User: The target is a bacterial quinol monooxygenase: MMRRVKPAMGALTLAAFMLAVGAGRQARALTVPDKPIVRIAEVEIDPAQIEEYKTYLREEIAASVAREPGVLSLSAVAIAGQPASIRLLEVYASDAAYQAHLRTPHFLKYKQGTADMVRSLRLIETEPVMLCAKGGGSYC

The starting nanobody, numbered sequentially along its chain, is: QVQLQESGGGLVQPGGSLRLSCAASGTIARIPLLGWYRQAPGKERELVASITSARITNYAESVEGRFTISRDNVKNTLYLQMNSLKPEDTAMYYCRDIVFNSWGQGTQVTVSS

Modelled complex:
């Protein structure tokens, strides 16, 4: 009564599948890296509503920076002697981060609540020269 | 900024209907907040309705239940369906990209017997 020897053939088939993993990484490496979005916003506000507008703006900025990893910086100032002339420097990690920001509940609350307070808005596309703060920055 | 152009205004009797259209020069699919405004003679411009990119709507109390805002992202068009029209609805109607503060030229709606 002859018993067949057990086949020991399981080890040679694993090496052929290791090459497929590299193609997935190469496809991702061919994509263009996300570019930061850096913008200046020039906002002119109804003088009668400046303090109410600033309340909305402070809430939106605080929520955006605290909740959105892709909002790298939002800084807002009023021009000295021109309290209705607001200027913002806005820094987003990518276009995808900026588009996500525009859909957030806190951004939409700000835009809906201030829509009748804004007399004009101008967005200025920029190319950063240097963006430094204590603790570093993306272009420092 | 997107360019916006309204159409579909006109003269209508009380209780009638109109549908306003707002054509955009670019895609509206990514515009987070669009709206219709109106300005009656001698009055300030007021919000009529707004719609988010997720199609969440908001209406002025004076038009709720009578007007319907909608967006067609394939046709790049914002709509306002106006039913049960009243003389008080007589105004110039404007579409707006609320986020970027872009306005159309307006279309006149006149409701009179």
């Amino acid at each position: 009564m002859m018993r067949r020897v057990k086949p020991a053939m399981g080890a040679l088939t694993l090496a052929a599948f290791m090459l497929a993993v590299g193609a997935g990484r190469q496809a991702r490496a061919l994509t263009v890296p996300d570019k930061p979005i850096v913008r200046i916003a020039e906002v002119e506000i109804d003088p009668a509503q400046i303090e109410e507008y600033k309340t909305y703006l402070r809430e939106e900025i605080a929520a955006s920076v605290a909740r959105e990893p892709g909002v790298l910086s939002l800084s807002a100032v009023a021009i000295a002697g021109q309290p209705a002339s607001i200027r913002l420097l806005e820094v987003y990690a990518s276009d995808a981060a900026y588009q996500a920001h525009l859909r957030t509940p806190h951004f939409l609350k700000y835009k809906q609540g201030t829509a009748d307070m804004v007399r004009s808005l101008r967005l200025i596309e920029t190319e950063p020269v240097m963006l430094c703060a204590k603790g570093g920055g993306s272009y420092c | 900024q997107v360019q916006l152009q309204e159409s579909g205004g006109g003269l209508v009797q009380p209780g009638g209907s109109l549908r306003l259209s707002c054509a955009a020069s670019g895609t509206i699919a990514r515009i987070p907040l669009l709206g219709w405004y109106r300005q009656a003679p001698g009055k300030e411009r007021e919000l009529v309705a707004s719609i988010t990119s997720a199609r969440i709507t908001n209406y002025a109390e004076s038009v709720e239940g009578r007007f319907t805002i909608s967006r067609d992202n394939v046709k790049n068009t914002l709509y306002l369906q106006m039913n049960s029209l009243k003389p008080e609805d007589t105004a110039m109607y404007y579409c707006r990209d609320i986020v970027f503060n872009s306005w159309g030229q307006g279309t006149q709606v006149t409701v009179s017997s």

Model: The structures and effects discussed here are computed by a structural model, so they are plausible predictions that no measurement has confirmed.

User: What happens when the nanobody's valine 99 is mutated to isoleucine?

Model: Predicted affinity decreases. Val99, in CDR3, rests against the target's helical residues Phe107 and Lys111, and its backbone hydrogen-bonds to Lys111. Isoleucine adds only one carbon, but the mutant has no reliable pose to explain the loss. The parent sequence keeps valine.

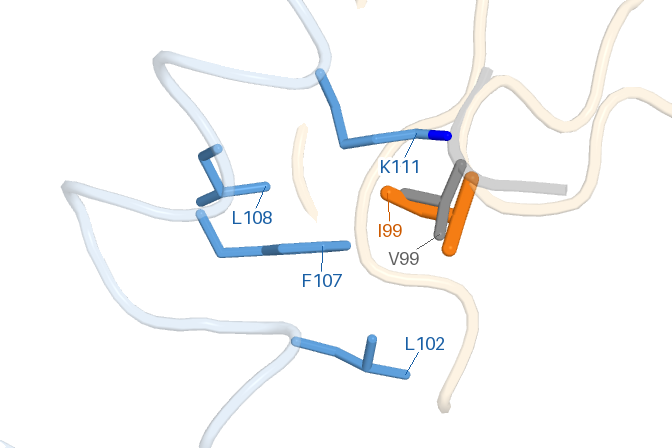
Valine 99 (gray) to isoleucine (orange), with target residues including Phe107 and Lys111 in blue. Here and below, any dashes link polar atoms that lie close in one sampled model; only those that persist from model to model count as bonds in the text.

User: And phenylalanine 100 to tryptophan?

Model: This is predicted to be severely damaging. Phe100 of CDR3 lies against Leu123 on a target strand, and with tryptophan the binding geometry becomes uncertain. The double ring may not fit where the single ring does.

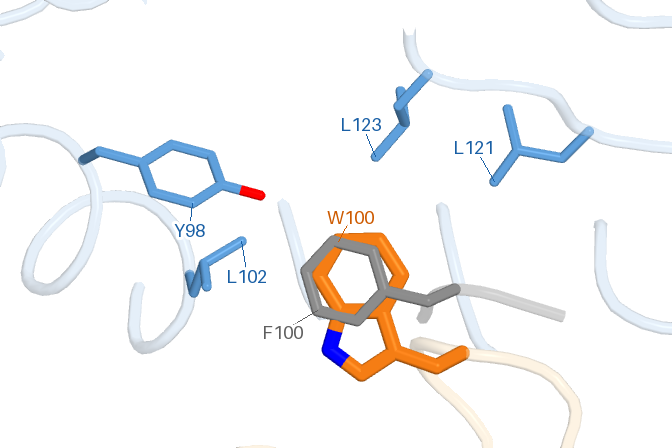
Phenylalanine 100 to tryptophan, with target Tyr98, Leu102, Leu121 and Leu123.

User: What about isoleucine 98 to tyrosine?

Model: It is expected to reduce affinity greatly. Ile98 in CDR3 only grazes the target's Lys111 and Ala115, yet the mutant cannot be placed with confidence. There may be too little room for a ring beside that helix.

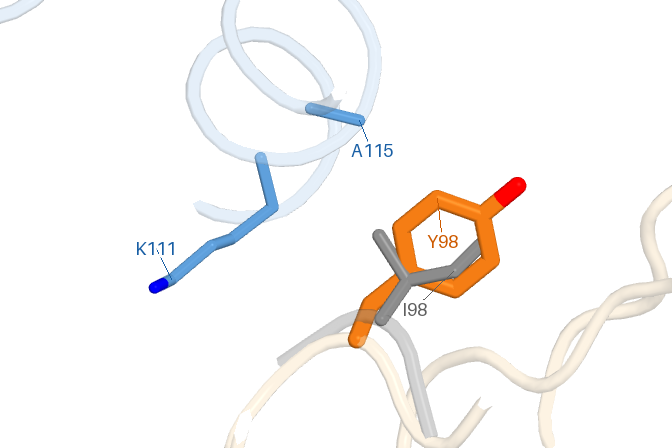
Isoleucine 98 to tyrosine, overlaid on the parent pose near target Lys111 and Ala115.

User: Suppose isoleucine 98 to tyrosine comes with valine 99 to glutamine?

Model: The pair is predicted to impair binding severely. The pose is again unreliable. Glutamine puts a polar amide where valine meets the target's Phe107, which could be unfavorable, but the tyrosine causes a large loss even without it.

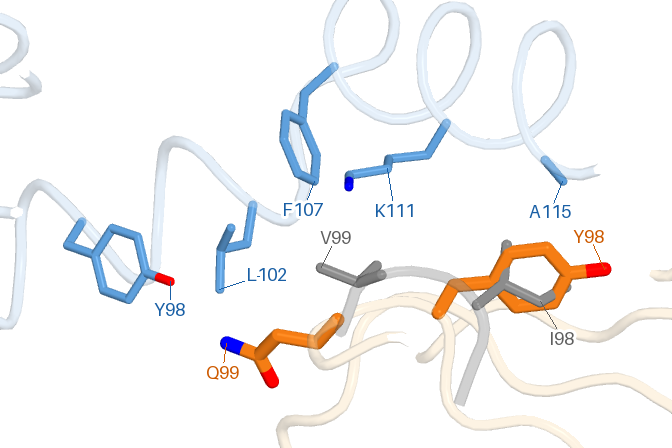
Isoleucine 98 to tyrosine and valine 99 to glutamine, overlaid near target Phe107, Lys111 and Ala115.

User: How does isoleucine 56 to arginine fare?

Model: The mutation is predicted to be damaging. Ile56, in CDR2, has no consistent contact with the target in the parent sequence, and the mutant's placement is uncertain, so the contacts do not explain this result.

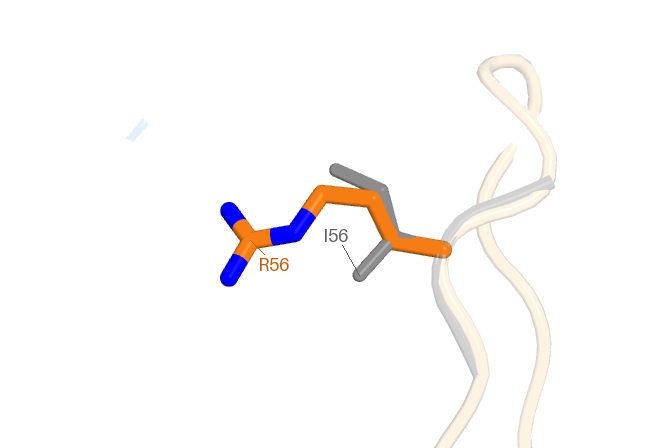
Isoleucine 56 to arginine, overlaid on the parent pose, with no target residue near enough to show.

User: What does asparagine 101 to serine do?

Model: It lowers predicted affinity. Asn101 of CDR3 leans on the target's strand residue Leu121. Serine is shorter and may not reach that far, though there is no dependable pose to confirm this.

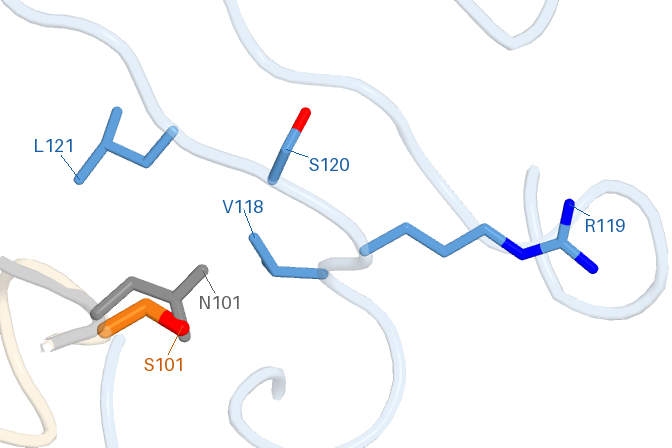
Asparagine 101 to serine, overlaid beside target Val118 through Leu121.

User: And asparagine 58 to leucine together with valine 99 to isoleucine?

Model: This mutant is predicted to improve binding, and it becomes the parent sequence. In CDR2, Asn58 has no stable partner, whereas Leu58 lies against the target's Gln112. Ile99 retains valine's side-chain contacts with target Phe107 and Lys111 and also reaches Leu102, but loses the backbone hydrogen bond to Lys111.

Elsewhere, the nanobody's Leu47 now contacts target Asp116 and makes a backbone hydrogen bond to it, while Ser50 hydrogen-bonds to target Gln112. Arg30 leaves target Gln99, and Arg96 loses its bond to the backbone of target Ala115. Since Ile99 alone is unfavorable, Leu58 appears to make the difference, perhaps by settling the nanobody differently along the helix. Whether it needs Ile99 is unknown.

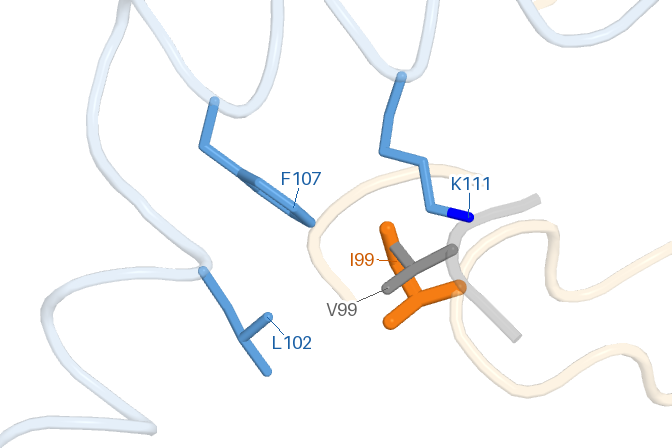
Valine 99 to isoleucine in the double mutant, with target Leu102, Phe107 and Lys111.

User: What follows from serine 50 to proline?

Model: Predicted affinity decreases sharply. Proline lacks the hydroxyl that lets this CDR2 serine bond to the target's Gln112, and its ring may also distort the nanobody's backbone. No convincing pose emerges.

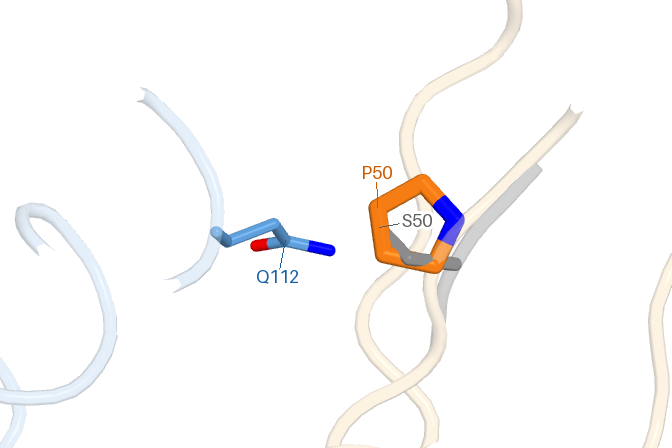
Serine 50 to proline, overlaid on the parent pose beside target Gln112.

User: How about isoleucine 99 to glutamine?

Model: That is predicted to be highly damaging. Ile99 sits among the target's Leu102, Phe107 and Lys111, while the mutant has no well-defined position. This largely nonpolar patch probably offers an amide little in return for the water it must shed.

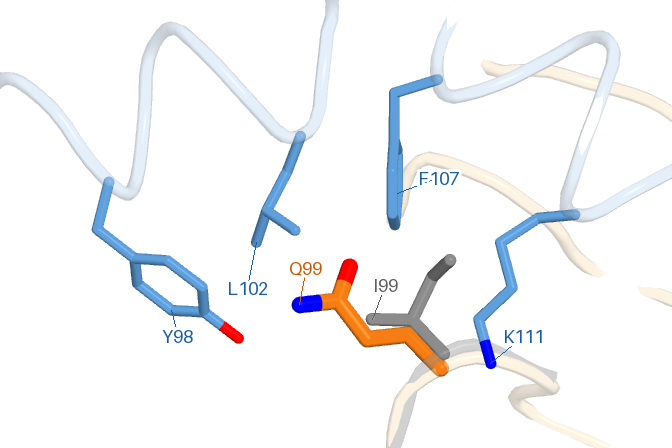
Isoleucine 99 to glutamine, overlaid among target Tyr98, Leu102, Phe107 and Lys111.

User: What about serine 53 to phenylalanine?

Model: Predicted affinity increases greatly, and Phe53 joins the parent sequence. Ser53 in CDR2 makes no lasting contact, but the new ring lies against the target's helical residues Arg103 and Leu108. It plausibly covers the leucine and the flat face or hydrocarbon stem of the arginine, surfaces beyond serine's reach. The nanobody's Asn101 also gains a hydrogen bond to the backbone of target Leu121.

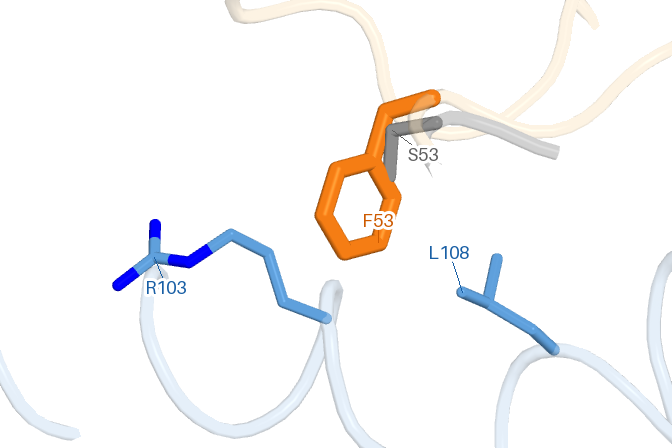
Serine 53 to phenylalanine, with target Arg103 and Leu108.

User: And isoleucine 56 to glycine with threonine 57 to arginine?

Model: Together they are expected to reduce affinity substantially. In the current parent sequence, the backbone of Ile56 hydrogen-bonds to target Gln112, which Thr57 just brushes. The mutant's pose is uncertain. Glycine might loosen this part of CDR2 and arginine might crowd it, but their effects cannot be separated.

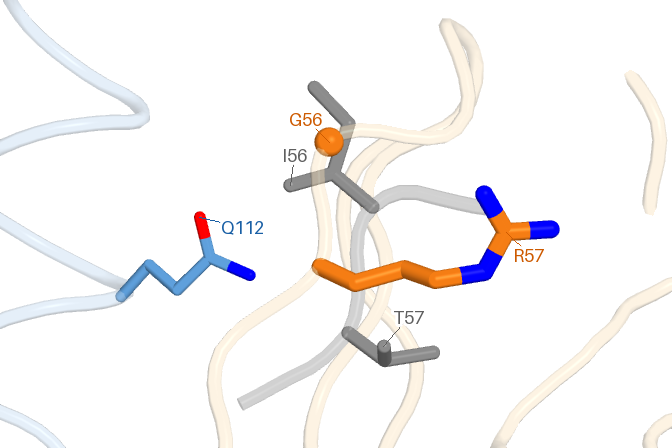
Isoleucine 56 to glycine and threonine 57 to arginine, with target Gln112.

User: What if threonine 52 to glutamine is paired with phenylalanine 53 to tyrosine?

Model: The combination is predicted to impair binding markedly. Thr52 in CDR2 only skims the target's Gln112, whereas Gln52 hydrogen-bonds to it and presses against both it and Leu108. However, Tyr53 keeps only faint contact with target Arg103 and Leu108. The nanobody's Pro32 also loses target Leu102, and Asn101 loses its bond to target Leu121. A new hydrogen bond apparently cannot offset these losses, for which either mutation could be responsible.

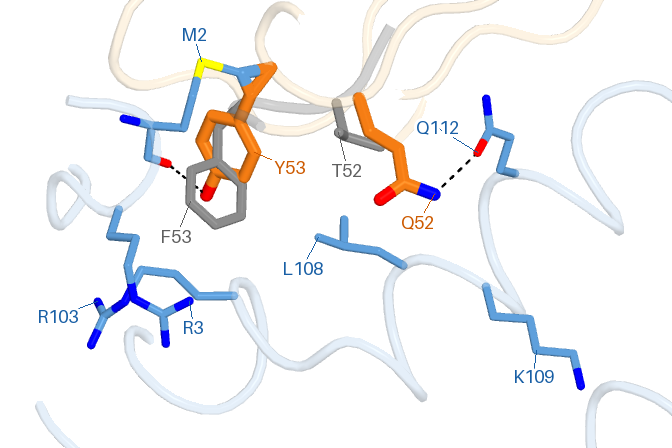
Threonine 52 to glutamine and phenylalanine 53 to tyrosine, with target residues including Arg103, Leu108 and Gln112.

User: How do leucine 58 to glycine and phenylalanine 100 to histidine fare together?

Model: They cause a large decrease in predicted affinity. Leu58 contacts target Gln112, and Phe100 now rests on target Tyr98 and Leu102. Glycine removes one side chain and histidine makes the other smaller and more polar, so either could weaken the packing. The mutant yields no trustworthy pose.

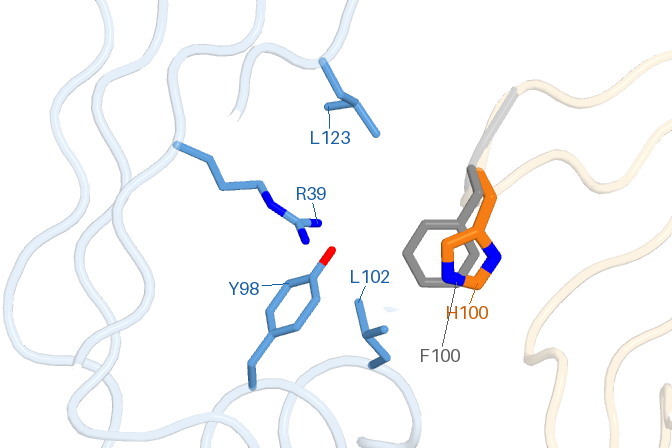
Phenylalanine 100 to histidine, overlaid near target Arg39, Tyr98, Leu102 and Leu123.

User: What does isoleucine 99 to tyrosine do?

Model: It is predicted to be very damaging. Isoleucine's fit against target Leu102, Phe107 and Lys111 gives way to an uncertain placement. Taken with the glutamine result, this suggests a site suited to a compact, nonpolar side chain.

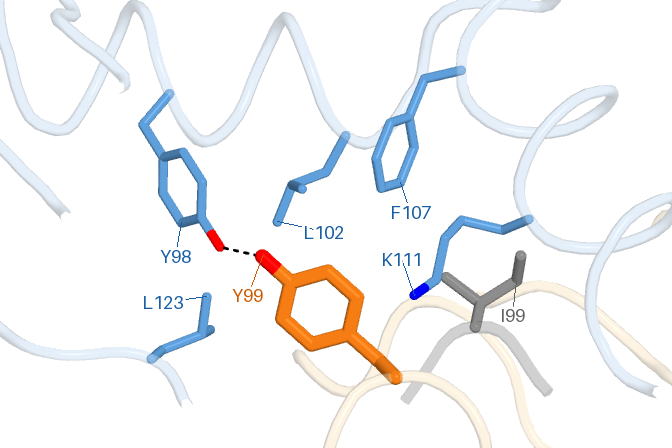
Isoleucine 99 to tyrosine, with target residues including Leu102, Phe107 and Lys111.

User: And arginine 96 to leucine plus phenylalanine 100 to tyrosine?

Model: Predicted affinity falls steeply. Arg96 in CDR3 lightly touches target Ala115 and Leu121, while Phe100 meets target Tyr98 and Leu102. The mutant cannot be positioned reliably, and the cause could be the lost charge, the hydroxyl added at a nonpolar contact, or both.

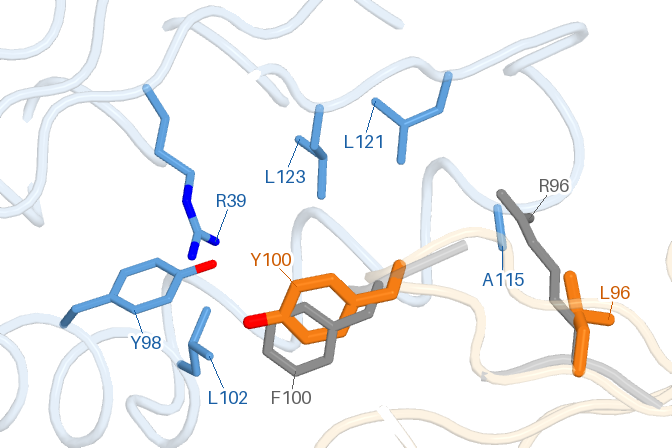
Arginine 96 to leucine and phenylalanine 100 to tyrosine, overlaid near target Tyr98, Leu102, Ala115 and Leu121.

User: What about alanine 54 to aspartate?

Model: This is predicted to be advantageous, so the parent sequence takes Asp54. Ala54 in CDR2 has no regular contact, and aspartate only grazes Pro7 in a target loop. So light a touch does not explain the gain.

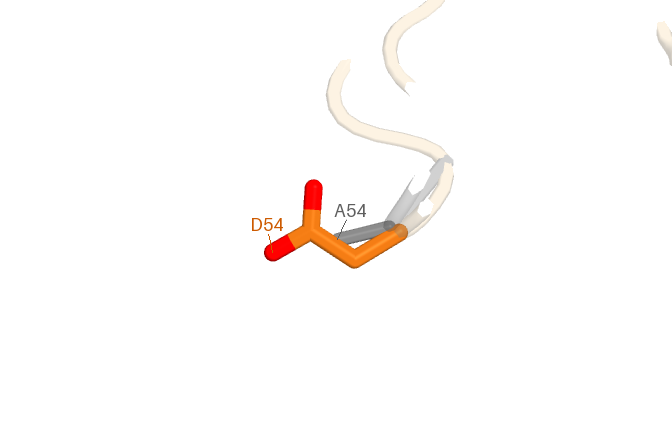
Alanine 54 to aspartate, with the earlier nanobody overlaid on the new pose and no target residue near enough to show.

User: Which sequence is best overall?

Model: The best carries serine 53 to phenylalanine, alanine 54 to aspartate, asparagine 58 to leucine and valine 99 to isoleucine. Its interface is modelled with confidence, and its predicted binding is far better than that of the starting nanobody.

Its sequence is: QVQLQESGGGLVQPGGSLRLSCAASGTIARIPLLGWYRQAPGKERELVASITFDRITLYAESVEGRFTISRDNVKNTLYLQMNSLKPEDTAMYYCRDIIFNSWGQGTQVTVSS

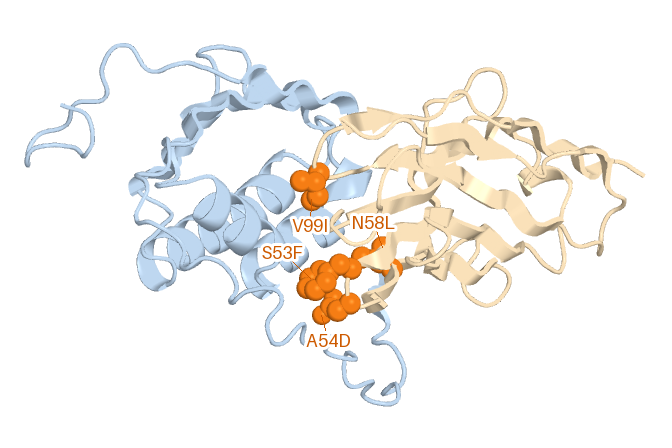
The whole final complex, with the target pale blue, the nanobody pale orange and the mutated side chains as orange spheres.

User: What does this target want from a binder?

Model: The predictions favor closely fitted nonpolar side chains along the target's helical surface. In CDR3, that means a compact branched residue at 99 against target Leu102, Phe107 and Lys111, phenylalanine at 100 against Tyr98 and Leu102, and isoleucine at 98 against Ala115. In CDR2, they favor leucine at 58 against target Gln112 and phenylalanine at 53 against Arg103 and Leu108, the latter giving the largest predicted gain.

Polar contacts surround this packing, and the predictions favor keeping Ser50 for its hydrogen bond to target Gln112 and Asn101 for its bond to the backbone of target Leu121. In the final model, nanobody residues 55 to 58 also run along the target's N-terminal segment, with Thr57 pairing backbone to backbone with target Val5, while framework Glu64 forms a salt bridge to target Arg3. No mutant isolates the value of these contacts, and aspartate is preferred at 54 for unclear reasons.

The predictions argue against bulkier aromatic residues at nanobody positions 98 to 100, glutamine at 99, proline at 50 and, at least in the starting sequence, arginine at 56 or serine at 101. Glycine at 56 or 58, tyrosine at 53, and histidine or tyrosine at 100 also warrant caution, although each appears only alongside a second mutation.